The target is the ABC-type transporter Mla subunit MlaD from Bradyrhizobium.

Target sequence: MDRAMLERHLGIAERHAAQGREHLDQQEQLIAELDRNGHDTAEAIRVLTTLRQTQTLHEQDVERLLNELEN

Starting nanobody, numbered sequentially along the chain: EVQLVESGGGVVQPGGSLRLSCAASGFAINENIMYWYRQAAGIERELIASIYTDGETYYVDSVKGRFTISRDNSENTMYLQMNSLRAEDTGLYYCASLQPVLSDGYYRLTIYWGQGTLVTVSS

This is the structural model for those sequences.
């Protein structure tokens, strides 16, 4: 894969990682708000687990692409 | 109403192939993040693959190179092509969609799940 294509893929992976971080932050804030108001948090916590799993894939992809660009 | 229906599961021998389908209604699959999960007996569901609205795909290491997500937007259907199947791929396969919804006065991210389709890899 040439360098320009790697940089384009890195930009896409970084956008998805940033979006995932935003989803995690929003979900954590939602859970805190639900808890403060005495609402059930179980479903929101299950969604947070999924968001964390997907964020791990984004961050791994960013790391892989950065390593490829250094080599 | 958001609905996801998986199909295409079955019994195959090791090294075989299957193609799973996830037919969606109530939303456009190309406008939402879509996932494939699987659940083997006795363990929790695990994420195996995802496809984003821009078409970019992500896979866990255990399926990378063997499984491929695709979608047909005109049929509102996502697919999982599974090649070089192994016994450890046996399980219920679910598709899922990440959706914002209004619930209890809050905008929440939620995940809609299909019912699952069974894949059995055995000799």
């Amino acid at each position: 894969m040439d360098r320009a294509m790697l940089e384009r893929h890195l930009g896409i992976a970084e956008r998805h990682a940033a979006q995932g971080r935003e989803h995690l932050d929003q979900q954590e804030q939602l859970i805190a708000e639900l808890d403060r108001n005495g609402h059930d948090t179980a479903e929101a916590i299950r969604v947070l687990t999924t968001l964390r799993q997907t964020q791990t894939l984004h961050e791994q992809d960013v790391e892989r692409l950065l390593n490829e660009l250094e080599n | 109403e958001v609905q996801l229906v998986e199909s295409g599961g079955g019994v195959v021998q090791p090294g075989g192939s299957l193609r799973l389908s996830c037919a969606a209604s109530g939303f456009a699959i190309n406008e939402n993040i879509m996932y494939w999960y699987r659940q083997a007996a006795g363990i929790e569901r695990e994420l195996i693959a995802s496809i984003y609205t821009d078409g970019e795909t992500y896979y866990v290491d255990s399926v990378k190179g063997r499984f491929t997500i695709s979608r047909d937007n005109s049929e509102n259907t996502m697919y999982l092509q599974m090649n070089s199947l192994r016994a450890e791929d046996t399980g219920l396969y679910y598709c899922a969609s990440l959706q914002p919804v209004l619930s209890d006065g809050y905008y929440r991210l939620t995940i809609y799940w299909g019912q699952g389709t069974l894949v059995t890899v055995s000799s």

Nothing here was measured: all structures and binding effects are computational predictions.

## Trial 1: E56D

How would you describe the impact of E56D on binding?

Result: Negligible, the prediction says. In the binder's CDR2 loop, E56 rests against target I12 and H16, near the like charge of target D61. The shorter aspartate keeps I12, gives up H16 and forms a salt bridge with target R15. Meanwhile, binder Y35 and Y37 lose their target contacts, which may cancel the gain. The starting design remains the parent.

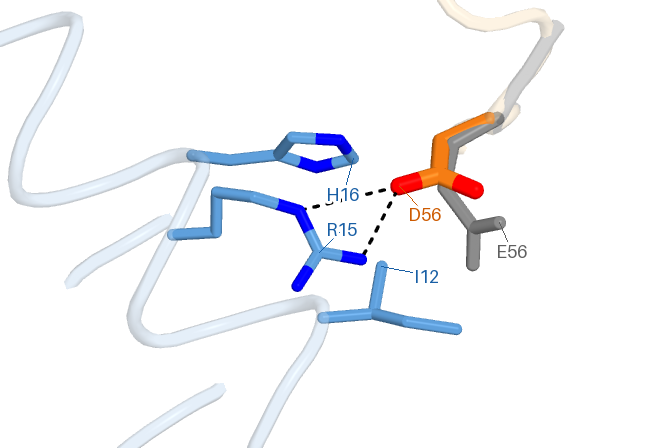
E56D beside target I12, R15 and H16, with the old binder laid onto the new pose, the old side chain gray, the new one orange and target residues blue. The close-ups each come from a single predicted structure, whose polar contacts are dashed; only those that persist from model to model count as bonds in the text.

## Trial 2: L109H

Could L109H cost the binder some of its grip on the target?

Result: Yes, the predicted grip loosens. L109, in the binder's CDR3, lies against target H23. The histidine cannot be placed reliably, so its contacts offer no explanation, though a polar ring may be a poor substitute for a nonpolar side chain here. Leucine stays.

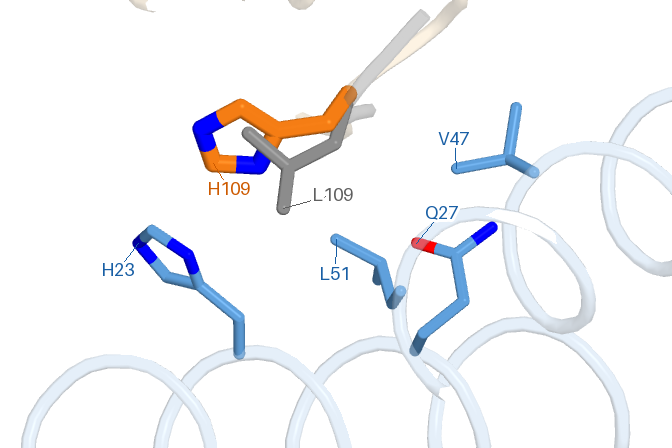
L109H with target H23, Q27, V47 and L51.

## Trial 3: S103R

Does the S103R variant show enhanced affinity over the parent?

Result: Yes, predicted affinity is enhanced. S103 in CDR3 has no lasting contact with the target, whereas the long, positive arginine reaches target E43 and forms a salt bridge. Binder T110 also gains a hydrogen bond to E43, while binder R108 leaves target L34. Pairing with the acidic side chain probably explains the gain. S103R is carried forward.

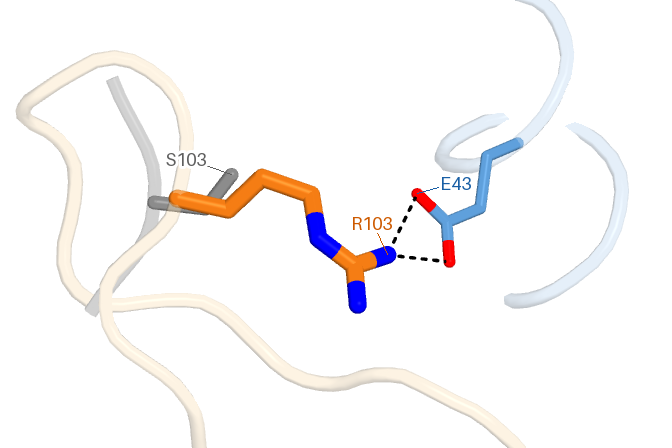
S103R with target E43.

## Trial 4: P100Q+T110V

Does P100Q+T110V improve complementarity at the interface?

Result: Yes, modelled binding improves. In CDR3, glutamine replaces a proline that had no steady partner, and its amide hydrogen-bonds to target Q26. Valine lacks the hydroxyl of T110, loses the hydrogen bond to target E43 and only grazes E43 and V47. Binder R108 regains target L34. The new hydrogen bond is a plausible cause, but neither change is tested alone. Both join the parent.

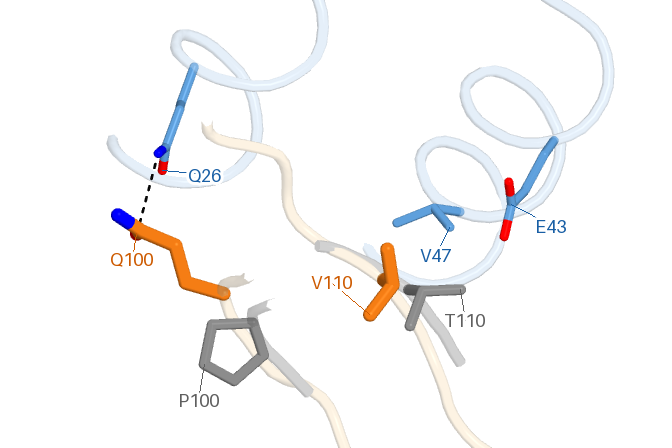
P100Q+T110V with target Q26, E43 and V47.

## Trial 5: Y106G

Could Y106G weaken the interaction with the target?

Result: Unlikely; it is predicted to stay similar. Y106 in CDR3 covers target L30, E33, L34 and H39 and hydrogen-bonds to N37. Glycine keeps none of this, and binder R108 loses target L34 too. The contacts do not explain why so much can go at no apparent cost. The parent keeps its tyrosine.

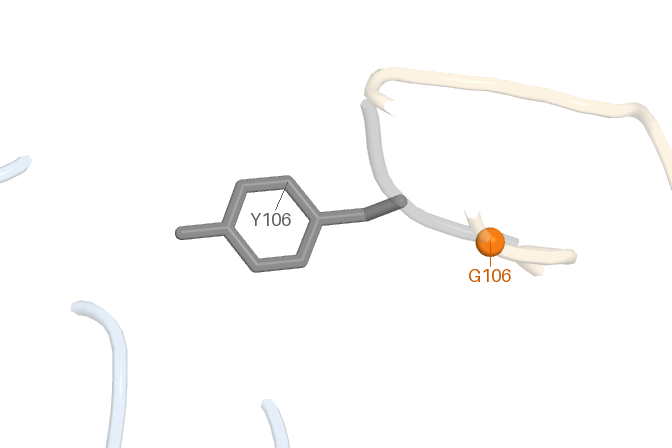
Y106G, with the old binder laid onto the new pose.

## Trial 6: E56D

On the present parent, is the effect of E56D on affinity positive, negative, or null?

Result: Positive, as computed. Aspartate again keeps target I12 and trades H16 for a salt bridge with R15. Binder L98 gains target H23, and the backbone of binder L109 hydrogen-bonds to target Q27, while binder Y35, Y37 and D54 lose contacts.

That backbone bond was not gained in trial 1, and CDR3 has changed since then, so the value of this CDR2 change seems to depend on the rest of the binder. E56D is carried forward.

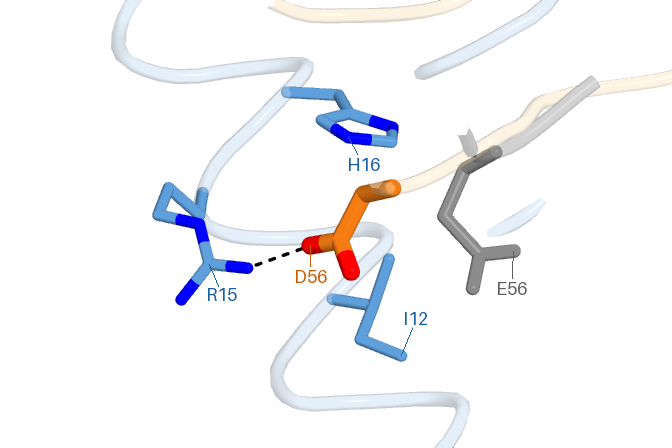
E56D with target I12, R15 and H16.

## Trial 7: A28T+Y107D

How would you describe the impact of A28T+Y107D on binding?

Result: Most likely negligible, by the prediction. Position 28 in CDR1 makes no steady target contact as either residue. Y107 in CDR3 only brushes target Q26 and L30, and aspartate brushes L30 alone. Both positions appear too peripheral for these changes to matter, and neither change is kept.

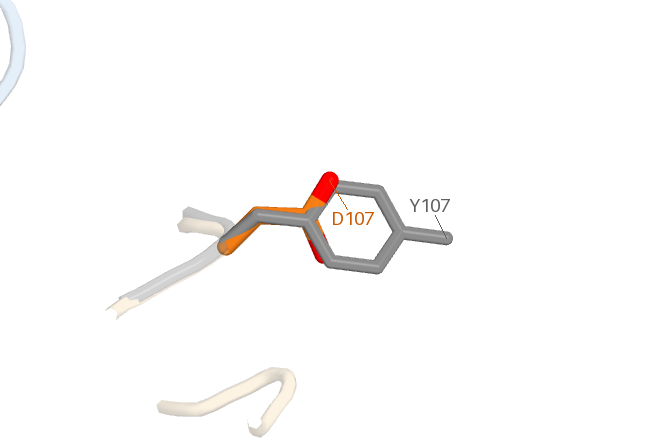
The Y107D change in close-up.

## Trial 8: Y106W+L109Y

Could Y106W+L109Y cost the binder some of its grip?

Result: Yes, the modelled grip loosens greatly. Tryptophan at 106 still lies on target L30, E33 and L34 but loses H39 and the hydrogen bond to N37. Binder R108 also loses target L34. Tyrosine at 109 keeps leucine's contacts with target H23 and Q26 and the backbone bond to Q27.

Since glycine at 106 shed more contacts harmlessly, poorly accommodated bulk is a likelier cause, though either change could be responsible. Both are dropped.

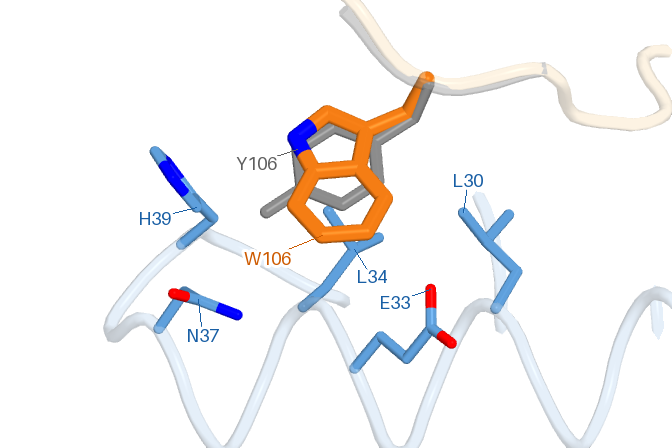
Y106W with target L30, E33, L34, N37 and H39.

## Trial 9: I111F

Does the I111F variant show enhanced affinity over the parent?

Result: No, predicted affinity is comparable. I111 in CDR3 sits against target V47 and T50, and the larger phenylalanine extends that largely nonpolar contact to L51. However, the backbone of binder L109 loses its bond to target Q27, perhaps offsetting the extra packing. The parent is unchanged.

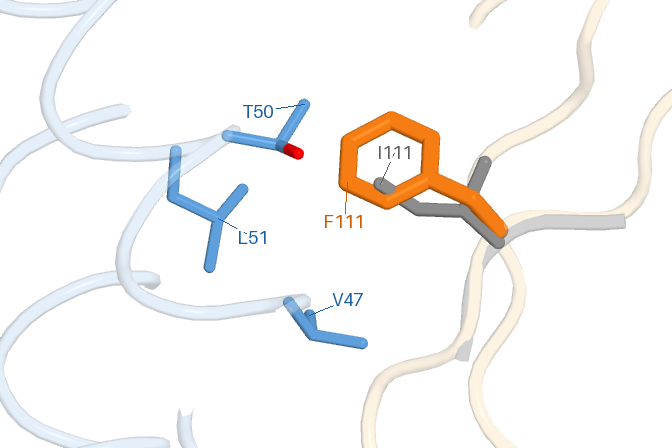
I111F with target V47, T50 and L51.

## Trial 10: I33S

Does I33S improve complementarity at the interface?

Result: No, computed binding worsens sharply. I33 in CDR1 only skims target Q19 and H23, and serine makes no steady contact. So small a loss hardly explains the outcome. The nonpolar isoleucine may support the neighbouring binder loops in a way that a small polar residue cannot. I33 stays.

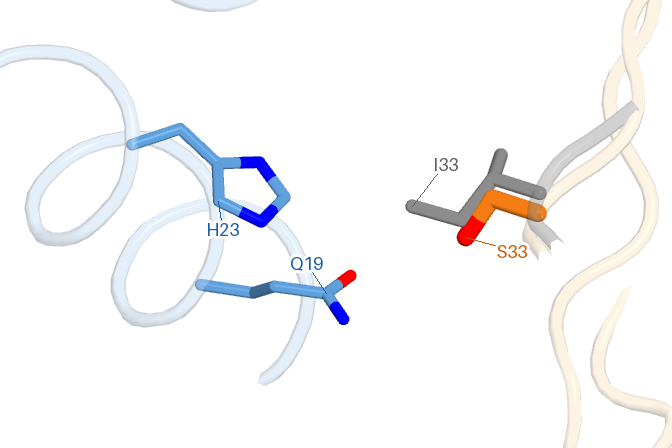
I33S with target Q19 and H23.

## Trial 11: Y106P

Could Y106P weaken the interaction with the target?

Result: Yes, it is expected to weaken it severely. Of the tyrosine's broad footprint, proline retains only a light touch on target E33. Elsewhere in CDR3, R103 loses its salt bridge to target E43, R108 leaves target L34, and L109 loses its backbone bond to target Q27.

Glycine was tolerated here, so the missing ring is unlikely to be the cause. Proline restricts the backbone and probably distorts the loop. The change is discarded.

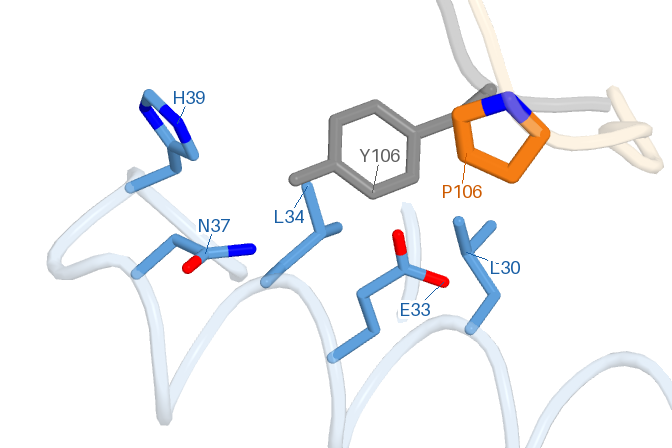
Y106P with target L30, E33, L34, N37 and H39.

## Trial 12: L109V

Is the effect of L109V on affinity positive, negative, or null?

Result: Strongly negative, in the prediction. Valine keeps the backbone bond to target Q27 but loses leucine's packing against H23 and Q26. Binder L98 also loses target L51, while binder Y58 gains target D61. Valine is shorter and branches nearer the backbone, which suggests that this site needs leucine's reach and shape as well as its nonpolar character. L109 stays.

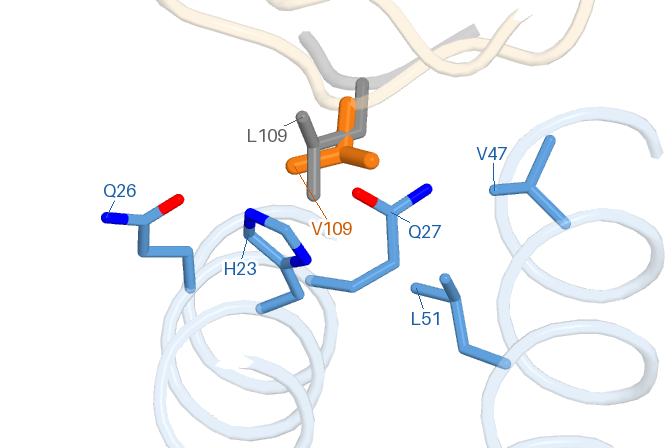
L109V with target H23, Q26, Q27, V47 and L51.

## Trial 13: I33W+I111A

How would you describe the impact of I33W+I111A on binding?

Result: Very negative, as modelled. Tryptophan at 33 turns a faint contact with target H23 into full packing, but alanine at 111 loses target T50 and scarcely reaches V47. Binder Y35, Y37 and L47 gain contacts at target T50 or Q53, while L98, Q100 and R108 in CDR3 lose contacts. The binder may be settling differently, through added bulk at 33, lost bulk at 111, or both. Neither change is kept.

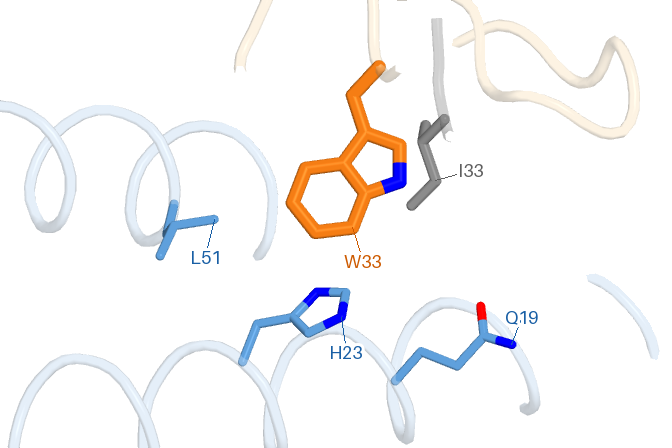
I33W with target Q19, H23 and L51.

## Trial 14: I111S

Could I111S cost the binder some of its grip?

Result: Yes, the predicted grip is far looser. Serine loses target T50 and only brushes V47. The hydrogen bonds from binder Q100 and L109 to target Q26 and Q27 disappear, as does the contact of binder Y58 with target L57. Given that phenylalanine was tolerated, a large nonpolar residue at 111 appears to anchor CDR3. The parent stands.

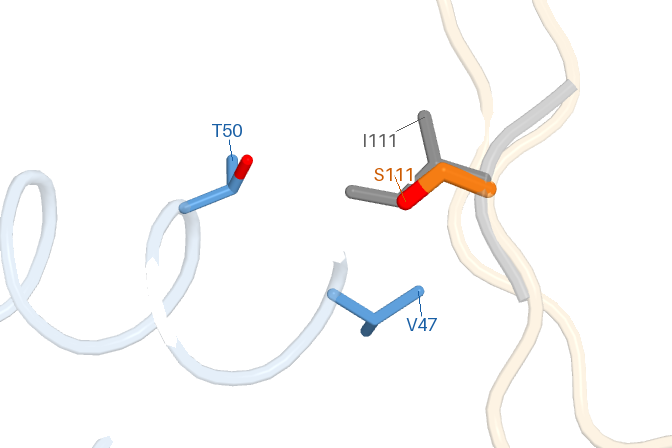
I111S with target V47 and T50.

## Trial 15: Y52T+L98I

Does the Y52T+L98I variant show enhanced affinity over the parent?

Result: No, computed affinity is greatly diminished. In CDR2, threonine still meets target H16 but lacks the tyrosine's hydrogen bond to H58. In CDR3, isoleucine lies against target T50 instead of H23 and L51. Binder Y35 and Y37 gain contacts, but binder Q100 loses target Q26, and binder L109 loses target H23 and Q26. Either change could drive the decline, and both are dropped.

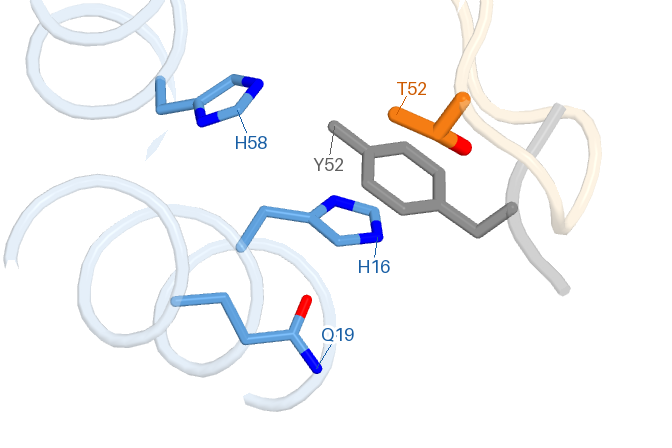
Y52T with target H16, Q19 and H58.

## Trial 16: Q99N+I111F

Does Q99N+I111F improve complementarity at the interface?

Result: Yes, predicted binding improves. As in trial 9, phenylalanine adds target L51 to V47 and T50, and binder L109 loses its backbone bond to target Q27. Position 99 in CDR3 has no steady target contact before or after.

I111F alone was neutral on this same parent, so Q99N seems to make the difference, by itself or together with the phenylalanine. The contacts do not show how, though an effect on loop shape is possible. Both changes are carried forward.

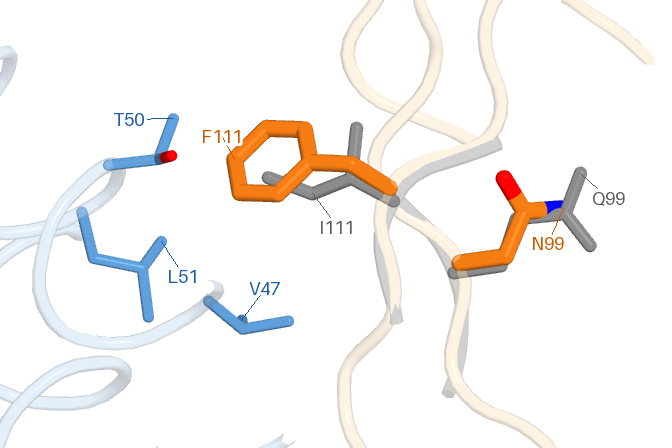
Q99N+I111F with target V47, T50 and L51.

## Trial 17: L98R

Could L98R weaken the interaction with the target?

Result: Yes, a large weakening is predicted. L98 in CDR3 nestles against target H23 and L51. Arginine keeps L51 and hydrogen-bonds to H23, but binder Q100 and L109 both lose target Q26, and binder Y106 loses target H39. Fitting a long, charged side chain into this partly nonpolar site probably displaces the loop. Leucine stays.

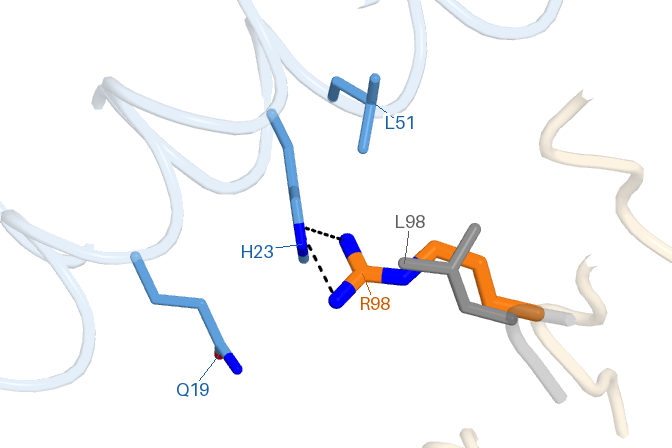
L98R with target Q19, H23 and L51.

## What does this target want from a binder?

The best design comes from trial 16. It carries E56D+Q99N+P100Q+S103R+T110V+I111F and is predicted to bind far better than the starting nanobody.

Final sequence: EVQLVESGGGVVQPGGSLRLSCAASGFAINENIMYWYRQAAGIERELIASIYTDGDTYYVDSVKGRFTISRDNSENTMYLQMNSLRAEDTGLYYCASLNQVLRDGYYRLVFYWGQGTLVTVSS

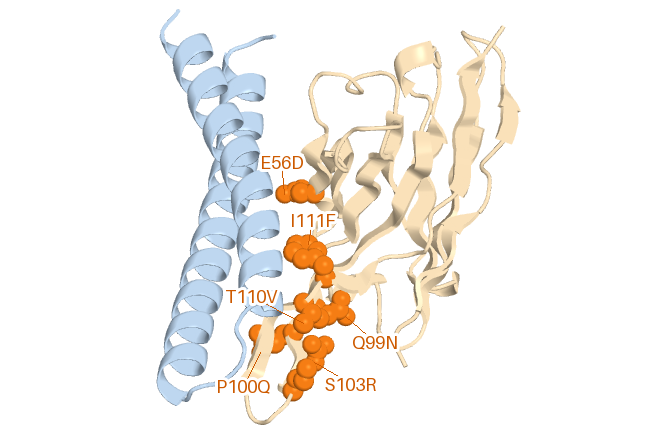
The final complex, with the target pale blue, the binder pale orange and the side chains that differ from the start as orange spheres.

The predictions favor a nonpolar CDR3 core fitted to the target's helices: leucine at 98 against target H23 and L51, leucine at 109 against target H23 and Q26, and isoleucine or phenylalanine at 111 over target V47 and T50. Binder Y52, Y58 and L47 extend the interface across target H16, Q19, L57 and H58, although none is changed alone.

Around that core, they favor complementary charges, with binder R103 facing target E43 and, once CDR3 has been altered, binder D56 facing target R15. Binder Q100, which hydrogen-bonds to target Q26, is favored together with V110, and N99 together with F111.

They disfavor serine at binder positions 33 and 111, valine or histidine at 109, arginine at 98 and proline at 106. Contacts alone are an incomplete guide to what to preserve: the well-connected binder Y106 can become glycine at no predicted cost, while I33, which hardly meets the target, is best kept.